# Swapping side chains on a minibinder for ribosomal protein bL17

The starting design covered a largely helical surface of bL17, a protein of the bacterial large ribosomal subunit, where nonpolar side chains lay among arginines and lysines.

Target sequence: MRHRVNGNRLSRVYEVRKALIKNLETSLFKSERIVTTLAKAKVLRGSAEKLITLAKKGGLSNIRRIEQSIKEKSVLFKLLNVIAPRFKDRNGGYTRIIKYKNRKGDDALVVMIELVVRQKKEKKIKKGEKPEEKGKEAEAQAPAKK

Starting binder, a 75-residue minibinder: HEEGEGDEEEDRRLEYIFYRLLKRMGGLDEEQIRKFVEEFKQYSREEKREVIRELMRELEKFEEFEEEYEEEEEQ

Modelled complex:
């Protein structure tokens, strides 16, 4: 049952790794943004984007493959019917990784990974994200004169 | 293959280490951790040590340090 490892018990470590990745996938699709280590985010990015691609293609075989990773039915439904449609005009690049900790103490490099197109559920909206209301109006828009 | 009383302490120690490693990986829920630990308890001590060794290698791939142990490495 294990591929090239003869020890039966070593498949247990693979199962732990798989369980971790599946949980990360489910969490990412459920909240659309999670905080984790950079190493986990890199692995999650690849696996999550494959699931989005499968969801975009649809069909029973692709859905079954998604079900092997996404166990929560509500998250599966969201991936197929809410998340995947957001990316019908995009081919890849469905997630992004953002440095979350910028001081020290992030030797584990804590990052945020999120869907590039997310539903807006930031409940702490400070009266219209005005922090950039003065920094993004002039030269930020003048890229056309090139 | 002789059974001393130290067998139980070593088993508990290995089980604790395994549990701690699973917690440090982060991202596993309690039910998953419990299932993995219950299965781990059934391994022989030698198997337990081997699984721990391999799990530590997997942790290195993920760089699982939730603690900022050296958030102060620059002056």
């Amino acid at each position: 049952m294990r591929h090239r490892v003869n020890g039966n018990r070593l498949s247990r470590v693979y199962e732990v790794r798989k369980a971790l990745i599946k949980n990360l996938e489910t969490s990412l699709f459920k909240s659309e943004r999670i905080v984790t280590t950079l190493a986990k985010a890199k692995v999650l990015r690849g696996s999550a984007e494959k699931l989005i691609t499968l969801a975009k293609k649809g069909g029973l075989s692709n859905i079954r493959r998604i079900e092997q990773s996404i166990k929560e039915k509500s998250v599966l439904f969201k991936l197929l019917n809410v998340i995947a449609p957001r990316f019908k005009d995009r081919n890849g690049g469905y997630t992004r990784i953002i440095k979350y900790k910028n001081r020290k103490g992030d030797d584990a490099l804590v990052v945020m990974i999120e869907l590039v197109v997310r539903q807006k559920k930031e409940k702490k909206i400070k009266k219209g994200e005005k922090p950039e209301e003065k920094g993004k109006e002039a030269e930020a828009q003048a890229p056309a004169k090139k | 293959h002789e059974e001393g009383e130290g067998d139980e302490e070593e088993d508990r120690r290995l089980e604790y280490i395994f549990y701690r490693l699973l917690k440090r990986m982060g991202g596993l829920d309690e039910e998953q951790i419990r299932k993995f630990v219950e299965e781990f308890k059934q391994y022989s001590r030698e198997e337990k040590r081997e699984v721990i060794r391999e799990l530590m290698r997997e942790l290195e791939k993920f760089e699982e340090f939730e603690e900022e142990y050296e958030e102060e490495e620059e002056q």

The binder's L22, M25, L28 and F36 lay over the target's V16, A19 and L20, while its E39, E47 and E58 formed salt bridges with target R12, R9 and R17, respectively. All structures and effects on binding described here came from computation, not from laboratory tests.

Each mutant was built on and compared with the best design so far, called the reference. Its swaps were carried forward only if it became the new reference.

## 1. Y43M/F62M/E70A

Introducing Y43M/F62M/E70A left the predicted affinity about the same. Loop residue 43 stayed against target R12 but lost its hydrogen bond there and its contact with R9. In helix 3, F62 had touched target R17, A39, K40 and V43, whereas methionine kept only A39, and the new A70 just grazed target L38 and L109. The binder also shifted. These losses did not explain the tie, and the reference stood.

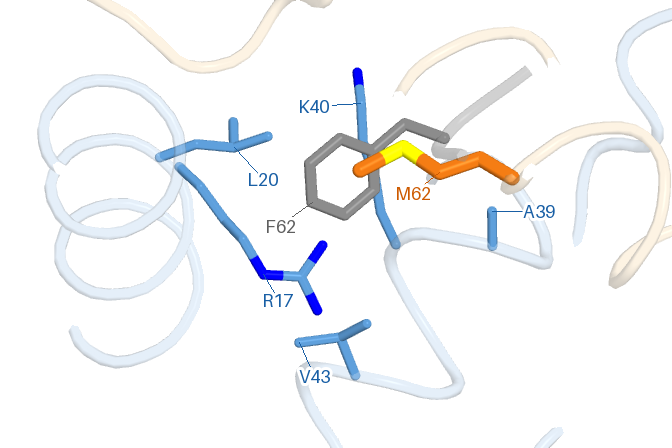
F62M near target R17, A39, K40 and V43, with the old side chain gray, the new one orange and target residues blue. Here and below, any dashes link polar atoms that lie close in one sampled model; the text follows the consensus of the predictions, so the two can differ.

## 2. E47P

E47P was expected to leave affinity essentially intact. Proline in helix 3 still touched target R9 but could not form the salt bridge, and binder E50 came into contact with that arginine. The bridge therefore seemed dispensable. The reference was unchanged.

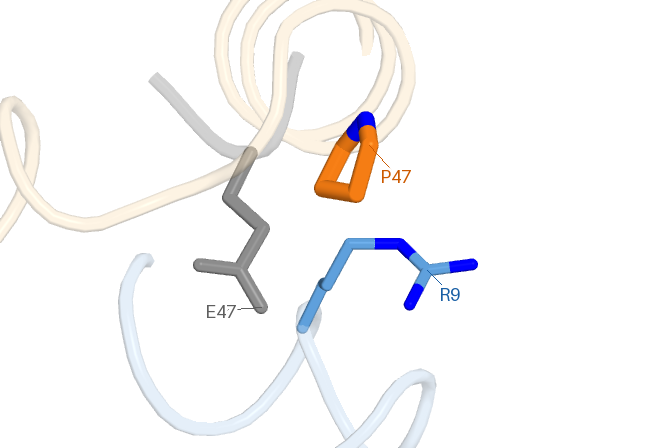
E47P beside target R9.

## 3. F36D/Y43D

Carrying F36D/Y43D, the binder was predicted to attach far less firmly. F36 in helix 2 had covered target E15, V16 and A19, and Y43 had rested against R9 and R12. The mutant could not be placed reliably and was dropped. Putting a short, charged side chain over nonpolar surface and near E15 was a plausible cost, though neither swap was tested alone.

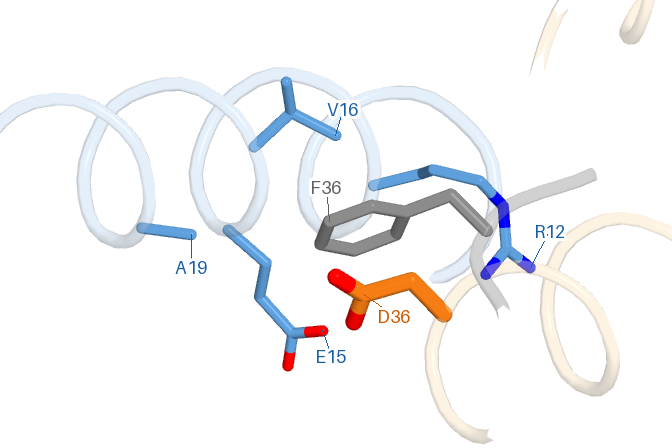
F36D with target R12, E15, V16 and A19.

## 4. G26A/Y69L/E71D

Introducing G26A/Y69L/E71D sharply decreased the predicted affinity. Loop residue G26 had only brushed target L20 and K40, while Y69 and E71 in helix 3 had no stable contacts. With the mutant's position uncertain, contacts offered no explanation, although the loop may have needed glycine's backbone freedom. The swaps were discarded.

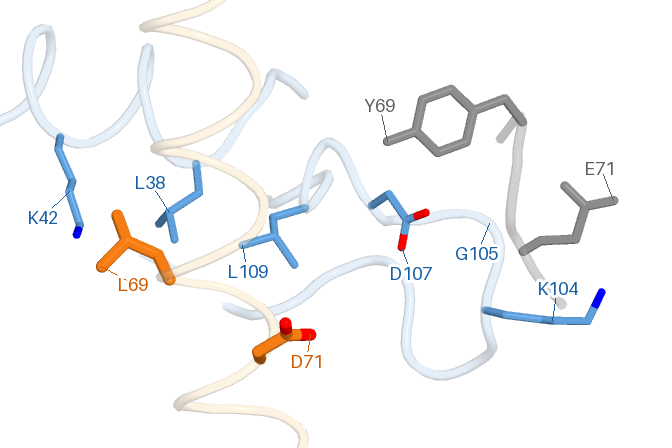
Y69L and E71D near target L38, K42 and L109, with the mutant laid onto the earlier pose.

## 5. L55F/E72Q

L55F/E72Q was expected to lower affinity. In helix 3, L55 had leaned on target V13, while E72 had no regular partner. No dependable binding arrangement emerged, perhaps because a rigid ring fitted poorly where leucine had been. The reference stayed.

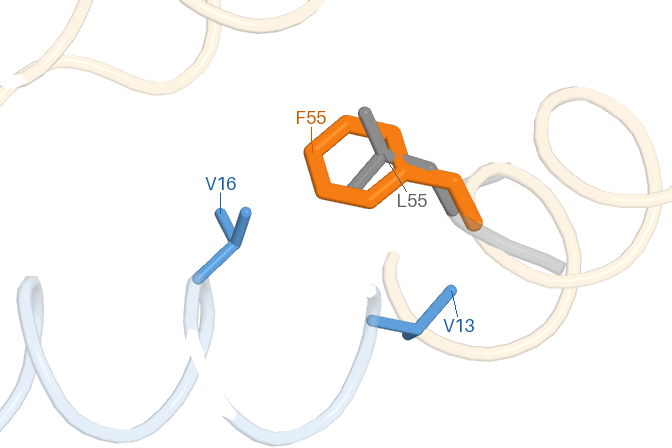
L55F beside target V13 and V16.

## 6. Q32W/E63I

With Q32W/E63I, the modelled binder attached much less firmly. Q32 in helix 2 had hydrogen-bonded to target N23, and E63 in helix 3 had skimmed target A39. The mutant's placement was unclear, but trading a small polar partner for bulky tryptophan could have been costly. Neither swap was kept.

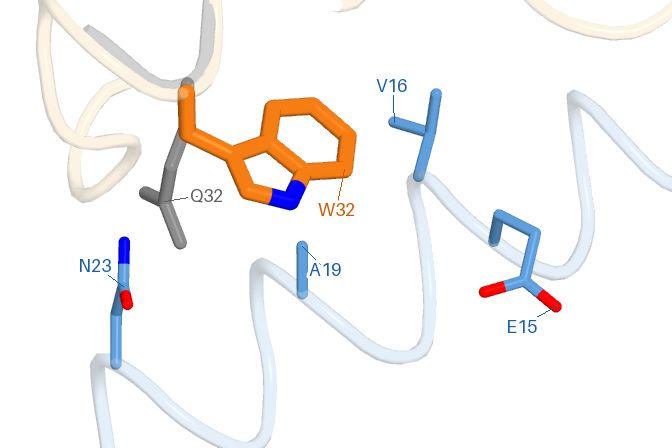
Q32W near target E15, V16, A19 and N23, with the mutant laid onto the earlier pose.

## 7. E39K/F62M

Introducing E39K/F62M increased the predicted affinity. Lysine in helix 2 gave up the salt bridge to target R12, and M62 only grazed target A39 and K40. The binder shifted, drawing its E47 and V51 away from target R9. Lost contacts could not account for a gain, though the new position may have suited the binder better overall. This mutant became the reference.

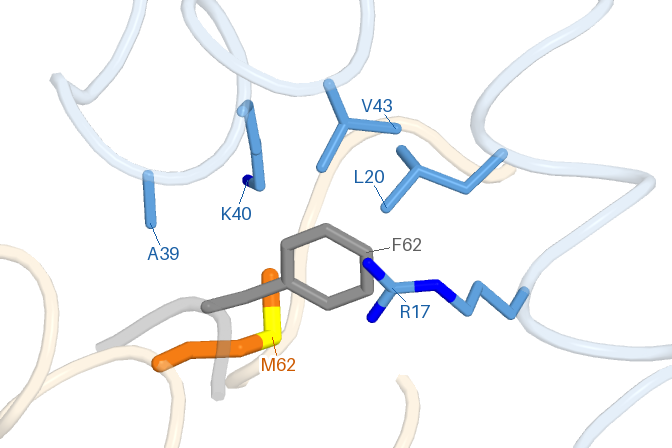
F62M with target R17, L20, A39, K40 and V43.

## 8. E54A/L55E

E54A/L55E was expected to reduce affinity. Both helix 3 residues had rested on target V13, and the mutant had no trustworthy placement. Shortening one side chain and charging the other probably left that valine poorly covered. The pair was set aside.

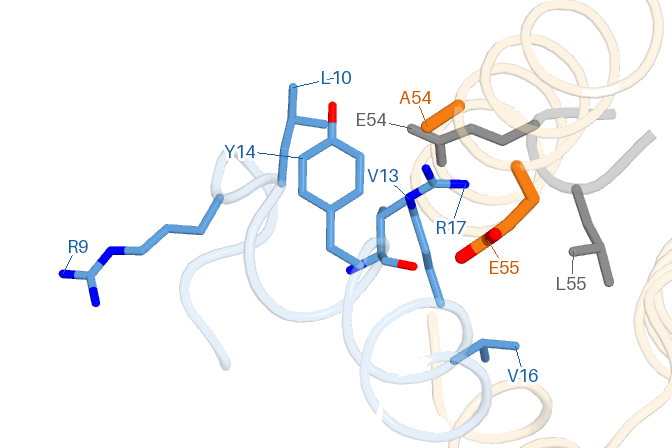
E54A and L55E near target L10, V13, V16 and R17.

## 9. D29T/L55M/E70K

Carrying D29T/L55M/E70K, the binder was predicted to hold on more firmly. Loop residue 29 brushed target N23 as before. M55 kept the contact with target V13 and also reached V16, suggesting that a flexible nonpolar chain suited this spot better than a ring or a charge. Position 70, previously unengaged, now met target L109, and binder Y69 settled against target K99. The three swaps entered the reference together, sharing the credit.

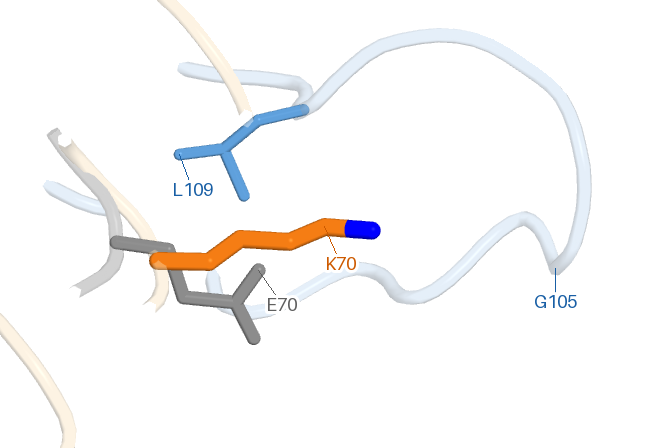
E70K near target G105 and L109, with the old binder laid onto the new pose.

## 10. V51T/E66D

Introducing V51T/E66D raised the computed affinity. In helix 3, V51 had pressed against target R12, whereas threonine only skimmed R12 and V13. The shorter D66 lost glutamate's contact with target A108. These contacts left the improvement unexplained, and the mutant became the reference.

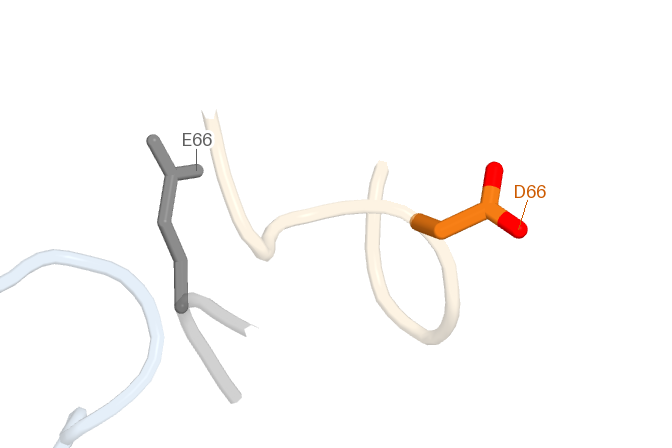
E66D, with the old binder laid onto the new pose and no target residue close enough to draw.

## 11. M25R/F36L/F65H

M25R/F36L/F65H was expected to lower affinity greatly. M25 in helix 1 had covered target V16 and L20, with a backbone hydrogen bond to K40. F36 had covered target E15, V16 and A19, while F65 had no lasting contact. The mutant could not be positioned with confidence and was dropped. Adding charge on one side of the nonpolar patch while shrinking its cover on the other was a likely cause.

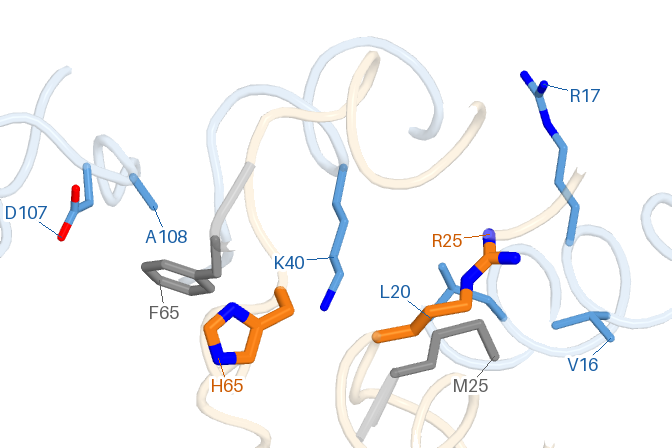
M25R and F65H with target V16, L20, K40, D107 and A108.

## 12. K39A/E47D

With K39A/E47D, the binder was predicted to attach less firmly. Alanine lost lysine's faint contact with target E15, while D47 turned a glancing contact with target R12 into a salt bridge. The contacts did not explain the decline, although aspartate's weaker preference for helices may have contributed. The reference remained.

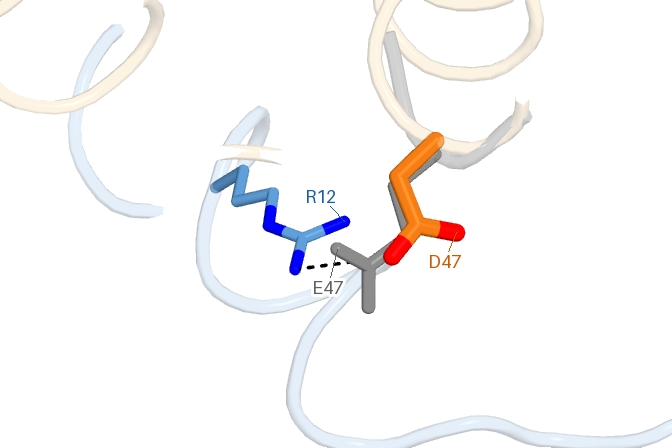
E47D beside target R12, with the old binder laid onto the new pose.

## 13. M25E/E64S

Introducing M25E/E64S caused a large drop in predicted affinity. E25 kept the contact with target L20 and the backbone hydrogen bond to K40, and even added a salt bridge to K40, but it lost V16. Position 64 stayed unengaged. Elsewhere, binder E63 came near the like-charged target D107, and binder E58 left target V13. Taken with mutant 11, this suggested that position 25 needed nonpolar bulk more than either charge. Both swaps were discarded.

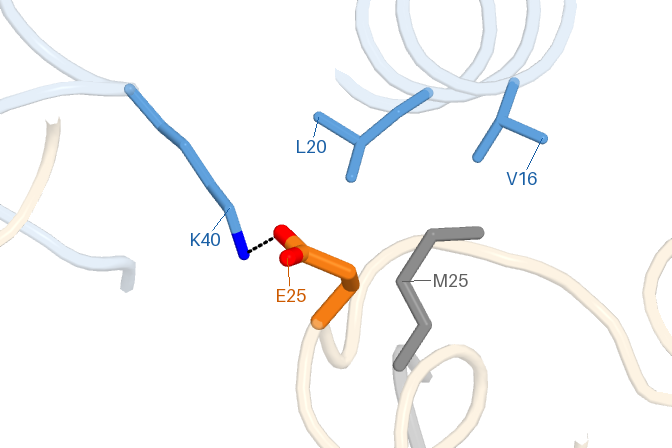
M25E with target V16, L20 and K40.

## 14. F65M

F65M was expected to raise affinity. Phenylalanine in helix 3 had made no stable contact, whereas methionine lay against target A39 and K42. Binder D66 also gained a hydrogen bond to the backbone of target L38, although binder E58 lost touch with target V13. Here the gain belonged to a single swap, whose flexible chain probably let the helix sit more snugly. It was added to the reference.

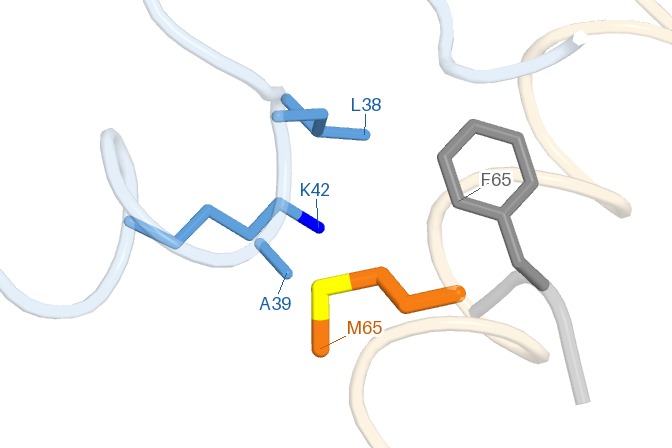
F65M near target L38, A39 and K42, with the old binder laid onto the new pose.

## 15. E74N

Carrying E74N, the modelled binder attached with about equal firmness. Neither side chain, at the far end of helix 3, engaged the target consistently, which fitted the lack of effect. The reference kept its glutamate.

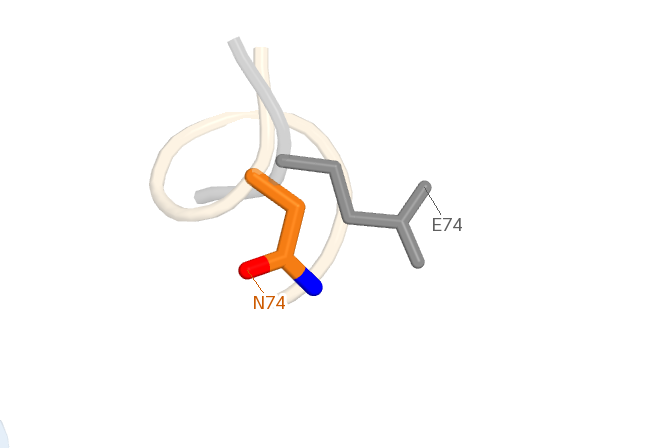
E74N, with no target residue close enough to draw.

## 16. E50F/E73W

Introducing E50F/E73W left the predicted affinity nearly unchanged. In helix 3, F50 touched target R9 as glutamate had. W73 replaced a salt bridge to target K99 with plain side-chain contact, and binder K70 moved closer to target L109. Rings can lie along arginine and lysine chains, which may have offset the lost bridge. The reference stood.

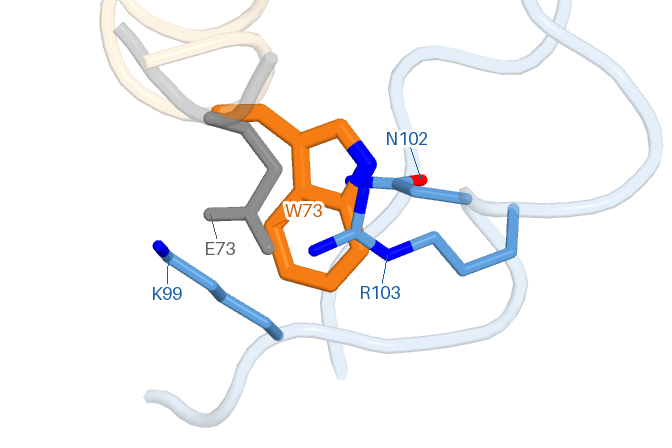
E73W near target K99, N102 and R103.

## 17. L28F/E47W/K70N

L28F/E47W/K70N was expected to weaken binding considerably. In the loop, F28 added target V16 to leucine's contacts with A19 and L20, but binder M25 lost V16 and binder M62 lost target K40. W47 traded the reference's salt bridge to target R12 for contact with N6 and N8, and N70 only grazed target L109. The larger side chains may have displaced well-seated neighbours. None of the swaps was kept.

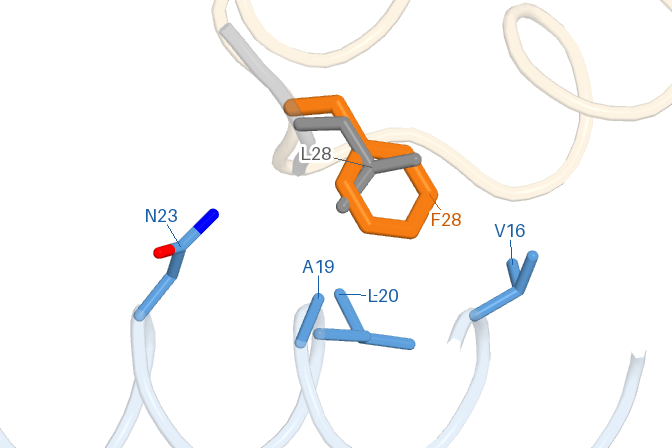
L28F with target V16, A19, L20 and N23.

## 18. G27N/E47Y/D66E

With G27N/E47Y/D66E, the binder was predicted to attach far less firmly. Loop residue 27 kept its backbone hydrogen bond to target N23 and newly reached L24 and K40. Y47 exchanged the salt bridge for hydrogen bonds to target R12 and the R9 backbone. E66 still touched target A39 but lost aspartate's hydrogen bonds to the L38 and A39 backbone. Binder M25, M62 and Y69 also lost target V16, K40 and K99, respectively. The new contacts apparently did not repay this disruption, and the reference stayed.

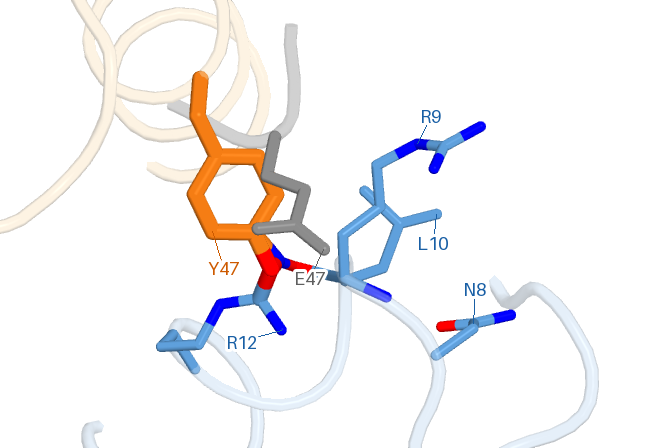
E47Y near target N8, R9, L10 and R12.

## 19. E58M/M65I

Introducing E58M/M65I increased the predicted affinity. In helix 3, M58 lay along target R17 in place of a salt bridge, and I65 touched target L38 and A39 instead of A39 and K42. Better nonpolar contact was a plausible reason, though the swaps were not separated. This mutant became the reference.

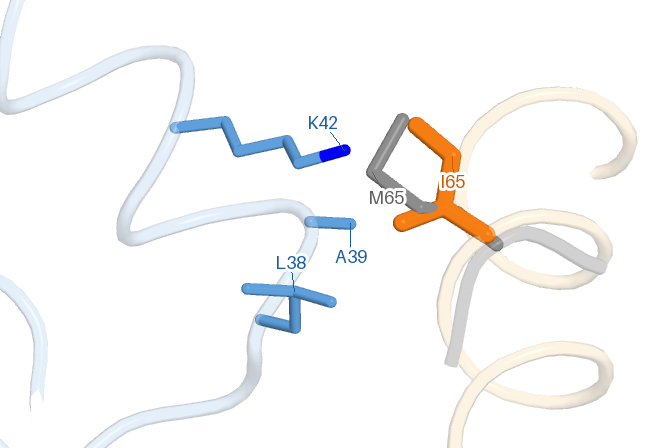
M65I with target L38, A39 and K42.

## What this target wants from a binder

Mutant 19 was the best design overall, with a confidently modelled interface and a predicted affinity far above the start. It carried D29T/E39K/V51T/L55M/E58M/F62M/F65I/E66D/E70K.

Final binder: HEEGEGDEEEDRRLEYIFYRLLKRMGGLTEEQIRKFVEKFKQYSREEKRETIREMMRMLEKMEEIDEEYKEEEEQ

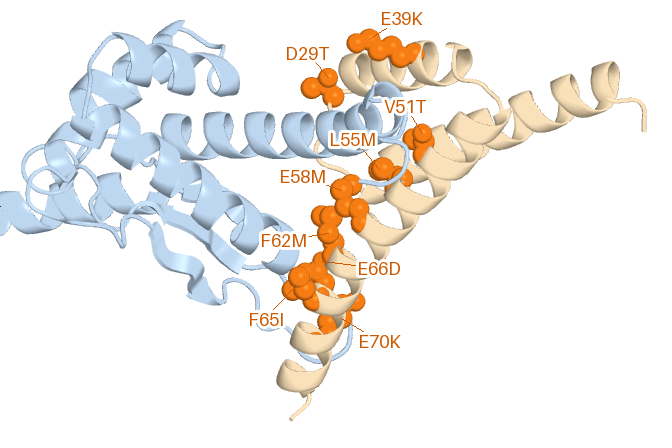
The final complex, with the target pale blue, the binder pale orange and side chains that differ from the start as orange spheres.

The predictions favored nonpolar cover for target V16, A19 and L20, supplied by binder L22, M25, L28, F36 and M55. Beside them, the binder's G27 backbone and Q32 side chain hydrogen-bonded to target N23, and its Y43 rested on target R12.

Along helix 3, they favored nonpolar, non-aromatic side chains: M58 against target R17, and M62 and I65 around target L38, A39 and K40. The short, polar D66 bonded to the target backbone there, while binder Y69, K70 and E73 extended the interface to target K99 and L109.

The predictions disfavored mutants with charge at binder positions 25, 36 or 55, a smaller residue at 36, new rings at 28, 32, 47 or 55, or replacements for the loop glycines 26 and 27. Those swaps all came in combinations, so the blame remained uncertain. Despite the target's many positive charges, an added salt bridge was no guarantee of better predicted binding, and keeping the nonpolar patch covered appeared to matter more.